# Shaping a minibinder against an HscB co-chaperone domain

The starting design is a 76-residue minibinder with three helices, set against a largely helical surface of an Agaricomycetes protein containing the co-chaperone HscB C-terminal oligomerisation domain.

Target: MSYHEVMGFNYQPNPFQLDHSTLRARFLALQRLVHPDRWAVKSPTSGEIAARVSEAVNTINSHLSNPFLRTAYILQREGVASESESILDDPDVVMEVMEVREALEEAESEEEVERIRLQNQERLKAVEAELSQLVAAKAWDSVATAATRLKYLQGIEQAARAWPHSVHDH

Starting design: DDDEDEELAEEFQEALEEFIESYAEEAEESGSEVTLEEVAEALRKFFESKLDSLGGKSAKEKYSRALDALVELLEQ

Computed backbone of the complex, before any changes:
Amino acid sequence: MSYHEVMGFNYQPNPFQLDHSTLRARFLALQRLVHPDRWAVKSPTSGEIAARVSEAVNTINSHLSNPFLRTAYILQREGVASESESILDDPDVVMEVMEVREALEEAESEEEVERIRLQNQERLKAVEAELSQLVAAKAWDSVATAATRLKYLQGIEQAARAWPHSVHDH
Amino acid sequence: DDDEDEELAEEFQEALEEFIESYAEEAEESGSEVTLEEVAEALRKFFESKLDSLGGKSAKEKYSRALDALVELLEQ
Repeated sequence: MSYHEVMGFNYQPNPFQLDHSTLRARFLALQRLVHPDRWAVKSPTSGEIAARVSEAVNTINSHLSNPFLRTAYILQREGVASESESILDDPDVVMEVMEVREALEEAESEEEVERIRLQNQERLKAVEAELSQLVAAKAWDSVATAATRLKYLQGIEQAARAWPHSVHDH
Repeated sequence: DDDEDEELAEEFQEALEEFIESYAEEAEESGSEVTLEEVAEALRKFFESKLDSLGGKSAKEKYSRALDALVELLEQ
């Protein structure tokens, strides 16, 4: 069973590797077909059925479109221990992330924030490339570690986009 | 391969549209109440008949996996 096949992708050989623009196009096409507004005008029954299917499609897209959520889904499907929050708290990663977040708090211009964001984007690209290789190798412990870094880097991206109002995001 | 995957994705989407249309008509004609369990069962039966008409083992496996994921979410 796999979310990938609903969106027309193969789960194997690499469930992390999928084309984002293809995913978006297929998601939009599915929503056009099953959006409850389209069906409700035909009958209340068809609108209700379409709403249930549309909700399922939204759930699948949210997991596959976000690289961290995609990785978490893959780990769950592969039966990796999901309750290990200790994997999520690598102290070296936490320290590096805190340094970047402090730099965002101390930033005095949008130009400085953009520089931090662009550096963070390069780190995001590197971790995603690493995840693709680790998933292909089925190195699940390393996948979980890289996923933690990815989550923190996504948090930095969100904080940079929300600047200067990001000071309360721990 | 890309063309085959795109055609399968379009075929799955068209089957889903057909399901919604045909099941809603059936439910309204019989006066049946639409519940999550009934929708999930009807969807499973509909696609099982589609799988019987498919000639390719790869297509059958892909449809079956997609169906299982949708049914599981609908039953939640």

The binder's first helix runs from target Arg26 past Trp39 to Ile49. Its second touches target Ile49 and Arg52, and its third covers the target's N-terminus and reaches Ile60.

All structures and binding changes here are computed, not measured. Each variant is made from, and compared with, the best design so far, called the incumbent. Mutations are always in the binder.

## Variant 1

Binder Tyr23 rests against target Ile49. Is tyrosine 23 to phenylalanine a gain or a loss for binding?

Seemingly neither: the prediction is a wash, and the incumbent stays. Phenylalanine keeps the contact, suggesting that the hydroxyl is dispensable.

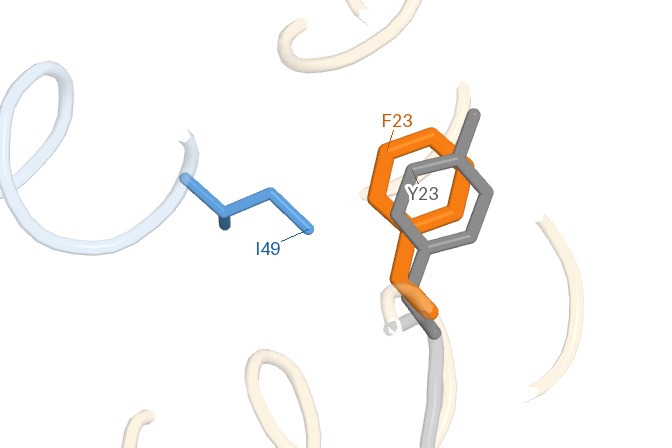
Tyrosine 23 to phenylalanine beside target Ile49, with the old side chain gray, the new one orange and target residues blue. Here and below, any dashes link polar atoms that lie close in one sampled model; the discussion ignores those that don't recur across predictions.

## Variant 2

Binder Asp5 grazes target Gly8, Asn10 and Arg26. Is aspartate 5 to leucine favourable?

It is predicted to be neutral and is not kept. Leucine settles against target Asn10 while binder Lys62 loses its backbone hydrogen bond to target Gly8, perhaps an even trade.

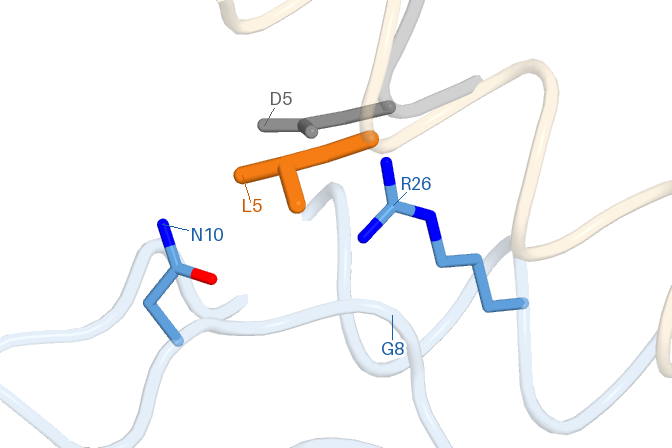
Aspartate 5 to leucine, with target Gly8, Asn10 and Arg26.

## Variant 3

Binder Ala24 sits against target Thr45 and Ser46, while binder Glu28 touches Thr45 and hydrogen-bonds to target Ser43. Are alanine 24 to glutamate and glutamate 28 to arginine tolerated together?

No, predicted affinity falls, and the incumbent stays. The variant cannot be placed reliably. Glutamate may crowd alanine's niche, but either mutation could be responsible.

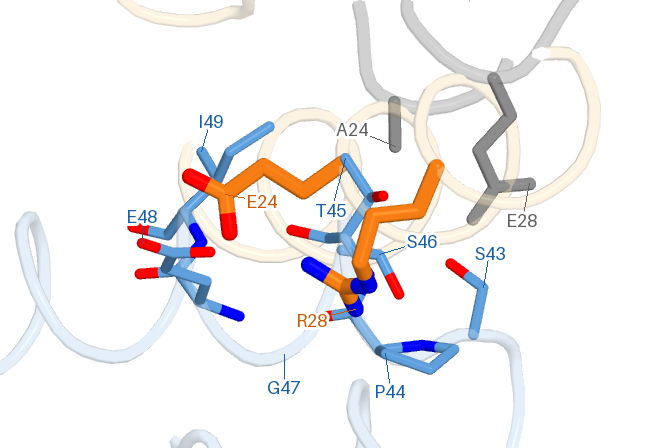
Alanine 24 to glutamate and glutamate 28 to arginine, laid onto the earlier pose near target Ser43, Thr45 and Ser46.

## Variant 4

Binder Glu17 touches target Trp39 and forms a salt bridge with target Arg38. Binder Leu73 nestles among target Tyr3, Ala56, Thr59 and Ile60. Is glutamate 17 to glutamine with leucine 73 to tyrosine worth synthesizing for tighter binding?

No, it is expected to bind worse and is dropped. Its position is uncertain; losing the charge pair or overfilling leucine's site could each hurt.

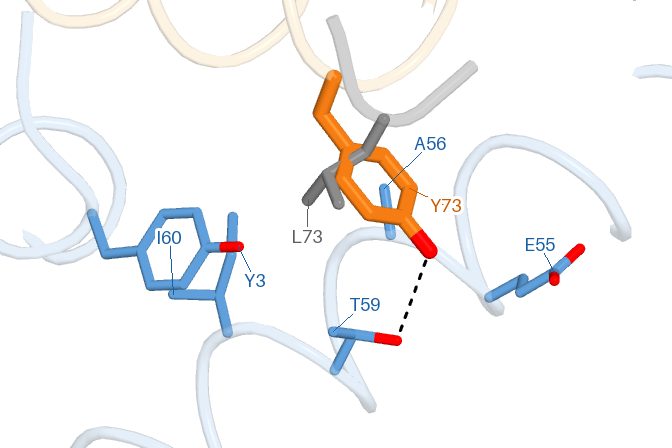
Leucine 73 to tyrosine, with target Tyr3, Ala56, Thr59 and Ile60.

## Variant 5

Binder Ala24 meets target Thr45 and Ser46, and binder Arg65 lies along target Glu5. Is binding lost with alanine 24 to histidine plus arginine 65 to leucine?

Yes, predicted binding declines sharply, so the incumbent holds. No dependable arrangement emerges. Possible causes are a bulky ring in a tight space and the loss of a positive charge beside an acid.

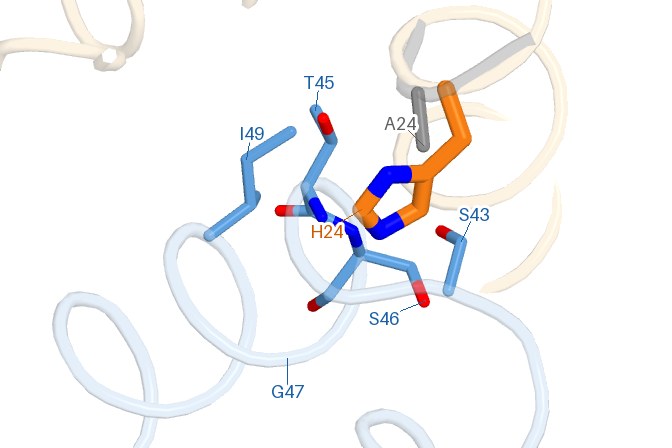
Alanine 24 to histidine, laid onto the earlier pose near target Thr45 and Ser46.

## Variant 6

Binder Arg65 borders target Glu5, and binder Leu73 fills the patch around target Tyr3 and Ile60. Do arginine 65 to lysine and leucine 73 to glutamate bring a gain or a loss?

The prediction is a loss, and both are discarded. The binding geometry is unresolved. Lysine preserves the charge, so a carboxylate in a mostly nonpolar site is the likelier, though unproven, cause.

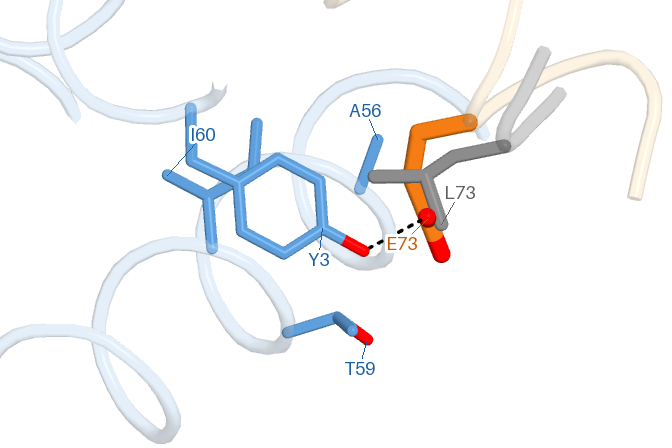
Leucine 73 to glutamate, with target Tyr3, Ala56, Thr59 and Ile60.

## Variant 7

Binder Asp5 skims target Gly8, Asn10 and Arg26, while the binder's loop residue Ser32 has no lasting contact. Is aspartate 5 to asparagine with serine 32 to glutamate favourable?

Yes, predicted binding improves, making this the incumbent. Neither position gains a contact, and binder Lys62 lets go of target Gly8, so the contacts leave the improvement unexplained.

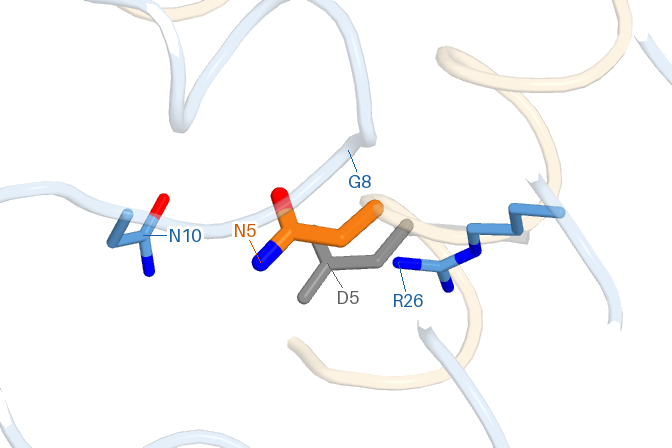
Aspartate 5 to asparagine, with target Gly8, Asn10 and Arg26.

## Variant 8

Binder Ala24 touches target Ser46, while binder Lys62 touches target Glu5 and hydrogen-bonds to target Asn10. Are alanine 24 to valine and lysine 62 to histidine tolerated?

No, much predicted affinity is lost, and neither is kept. Valine still meets Ser46. Histidine gives up Asn10, bonding to Glu5's backbone and touching target Gly8. Either valine's bulk or lysine's missing reach and charge may matter.

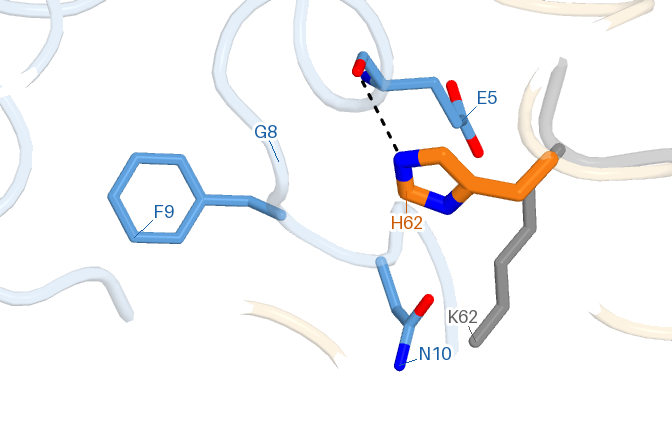
Lysine 62 to histidine, with target Glu5, Gly8 and Asn10.

## Variant 9

Binder Gln13 leans on target Leu30. Is glutamine 13 to histidine worth making?

Yes, it is predicted to bind far better and becomes the incumbent. Histidine retains Leu30 and hydrogen-bonds to the backbone of target Val6, while binder Glu17 picks up target Leu33. The ring probably suits a spot offering both a greasy surface and a polar backbone partner.

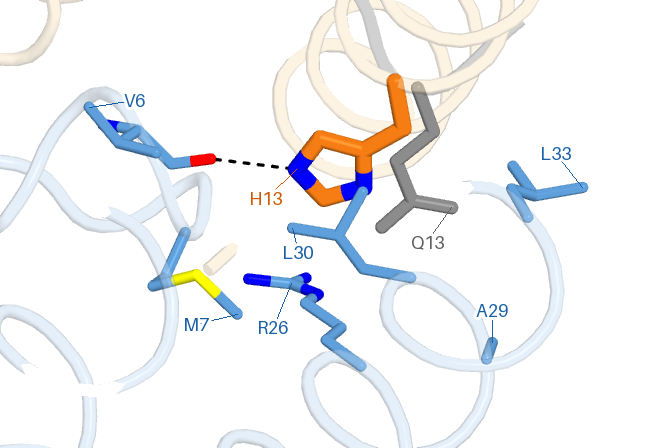
Glutamine 13 to histidine, with target Val6, Leu30 and Leu33.

## Variant 10

Binder Ala9 only brushes target Met7 and Gly8. Is binding lost with alanine 9 to leucine?

Yes, predicted binding declines, and alanine stays. Leucine presses on both residues and target Arg26. Other packing is gained too, but binder His13 loses its backbone bond. The larger side chain may disturb the fit.

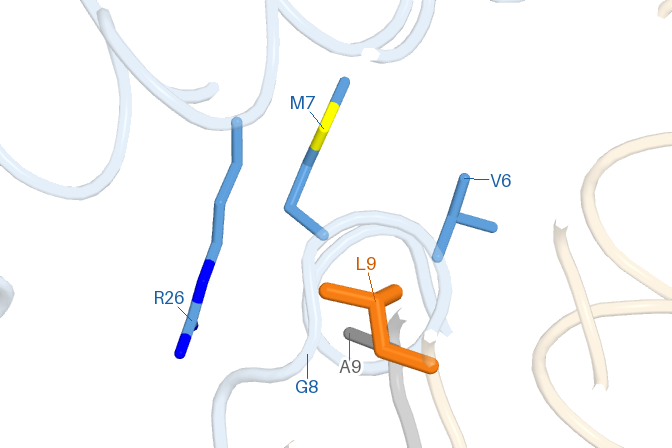
Alanine 9 to leucine, with target Met7, Gly8 and Arg26.

## Variant 11

In the incumbent, binder Asn5 hydrogen-bonds to target Asn10, and binder Glu21 touches target Trp39. Is asparagine 5 to leucine with glutamate 21 to tyrosine a gain or a loss?

A large loss is predicted, so the incumbent remains. Tyrosine keeps Trp39, while leucine trades the hydrogen bond for target Gly8 and Phe9. That trade may be costly, although leucine was neutral in place of aspartate and tyrosine's share is unknown.

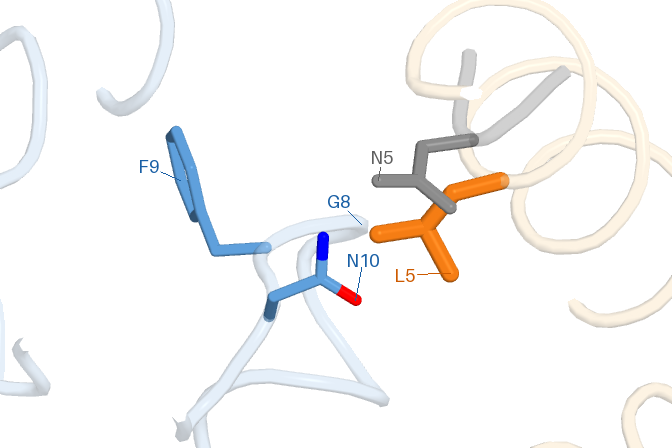
Asparagine 5 to leucine, with target Gly8, Phe9 and Asn10.

## Variant 12

Binder Glu6 forms a salt bridge with target Arg26, and binder Val39 touches target Arg52. Is glutamate 6 to glutamine with valine 39 to isoleucine favourable?

Yes, the pair improves predicted binding and gives a new incumbent. Glutamine holds Arg26 through a hydrogen bond, and isoleucine reaches target Ile49 as well as Arg52. Fuller hydrophobic packing may help, but the two effects cannot be separated.

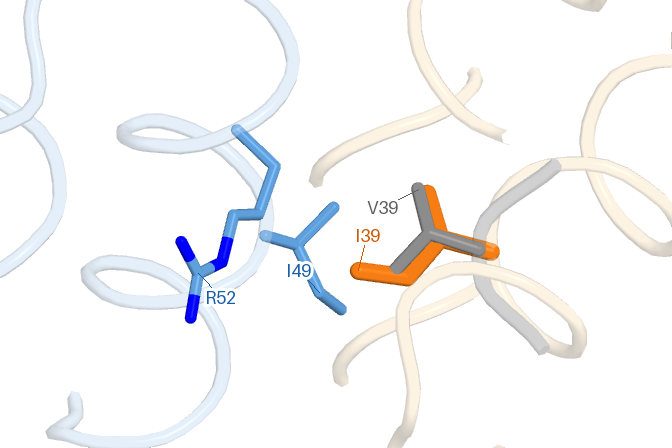
Valine 39 to isoleucine, with target Ile49 and Arg52.

## Variant 13

Binder Glu21 lies against target Trp39. Is glutamate 21 to phenylalanine tolerated?

Yes, with predicted affinity about unchanged, so the incumbent stands. Phenylalanine meets the same tryptophan, where an aromatic partner apparently offers no advantage.

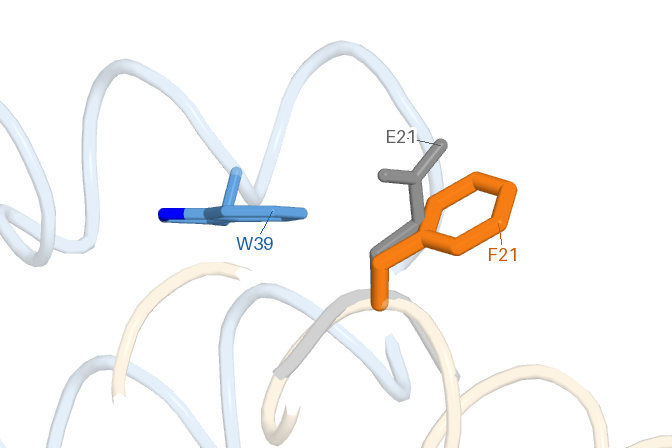
Glutamate 21 to phenylalanine, with target Trp39.

## Variant 14

Binder Glu14 makes glancing contact with target Leu33. Is glutamate 14 to glutamine worth synthesizing?

Probably not: predicted binding looks unchanged, and glutamate stays. Glutamine is equally peripheral, so charge seems unimportant here.

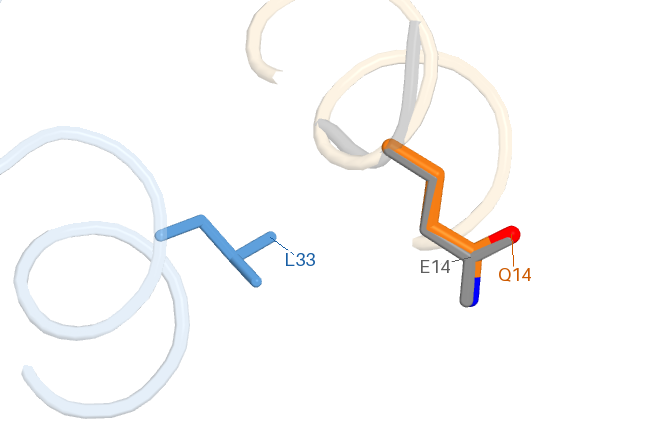
Glutamate 14 to glutamine, with target Leu33.

## Variant 15

Binder Ala27 scarcely reaches target Thr45. Is binding lost with alanine 27 to methionine?

No, predicted binding is preserved, though the incumbent is not displaced. Methionine also just grazes Thr45, its extra length apparently finding nothing to fill.

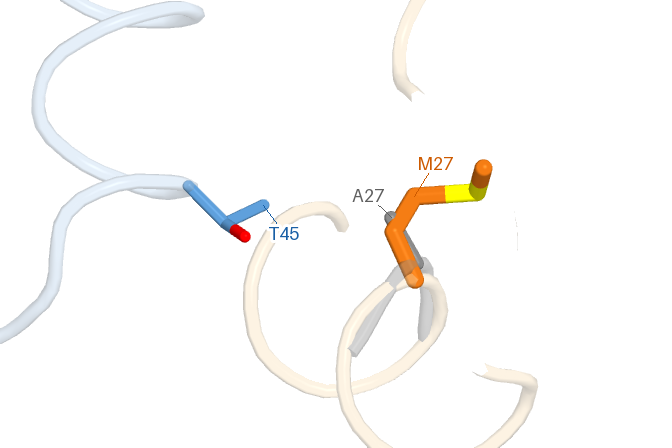
Alanine 27 to methionine, with target Thr45.

## Variant 16

Binder Glu28 hydrogen-bonds to target Ser43 and touches target Thr45. Is glutamate 28 to lysine a gain or a loss?

Neither, by prediction, and glutamate remains. Lysine drops the bond and only skims Thr45, while binder Ile20 gains target Val53. The bond seems expendable, which points suspicion in variant 3 toward position 24.

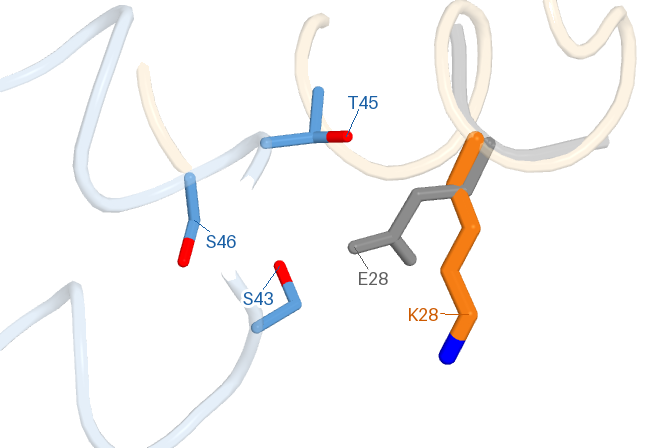
Glutamate 28 to lysine, with target Ser43, Thr45 and Ser46.

## Variant 17

Binder Ile39 contacts target Ile49 and Arg52, and binder Leu73 contacts target Tyr3, Ala56, Thr59 and Ile60. Is isoleucine 39 to alanine with leucine 73 to lysine favourable?

No, it is predicted to be strongly unfavourable and is set aside. Alanine loses hold of the target, lysine misses Ile60, and binder Leu70 leaves target Val6. Weakened hydrophobic packing at either site, or both, is a plausible cause.

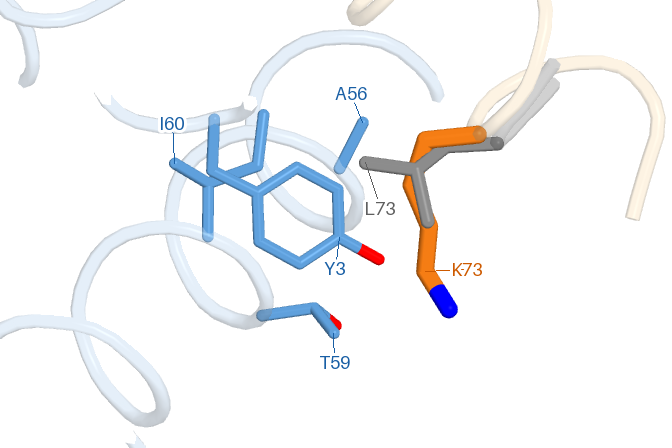
Leucine 73 to lysine, with target Tyr3, Ala56, Thr59 and Ile60.

## Variant 18

Binder Ala9 still lightly touches target Met7 and Gly8. Does the current incumbent tolerate alanine 9 to leucine?

No, predicted affinity drops again, and alanine stays. Leucine contacts both residues and target Arg26, while binder Glu17 loses target Leu33. His13's bond is not lost this time, so crowding fits both results better than that bond alone.

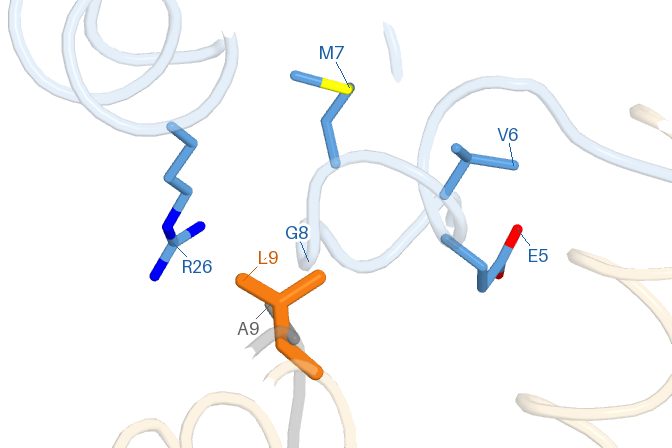
Alanine 9 to leucine, with target Met7, Gly8 and Arg26.

## What this target wants

The best design is variant 12, predicted to bind far better than the start, with a confidently modelled interface. It carries Asn5, Gln6, His13, Glu32 and Ile39.

Final design: DDDENQELAEEFHEALEEFIESYAEEAEESGEEVTLEEIAEALRKFFESKLDSLGGKSAKEKYSRALDALVELLEQ

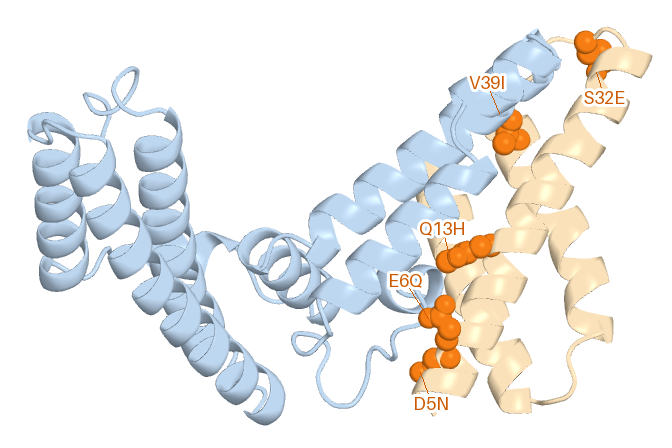
The final complex, with the target pale blue, the binder pale orange and side chains that differ from the start as orange spheres.

The predictions most clearly favor histidine at binder position 13, linking target Leu30 and the Val6 backbone, and a small residue at position 9.

On evidence from paired mutations, they favor branched hydrophobic side chains at binder positions 39, against target Ile49 and Arg52, and 73, near target Tyr3 and Ile60. Similar evidence supports alanine at 24 and retaining polar partners: binder Glu17 for target Arg38, binder Arg65 for target Glu5, and binder Asn5 and Lys62 for target Asn10. Binder Ile20, set among target Val34, Trp39, Ile49 and Ala50, looks central but is untested.

Binder positions 14, 21, 23, 27 and 28 each accept a substitution without predicted benefit. The predictions discourage added bulk at 9 and, less certainly, bulk at 24, shrinking 39, or a charge or large ring at 73.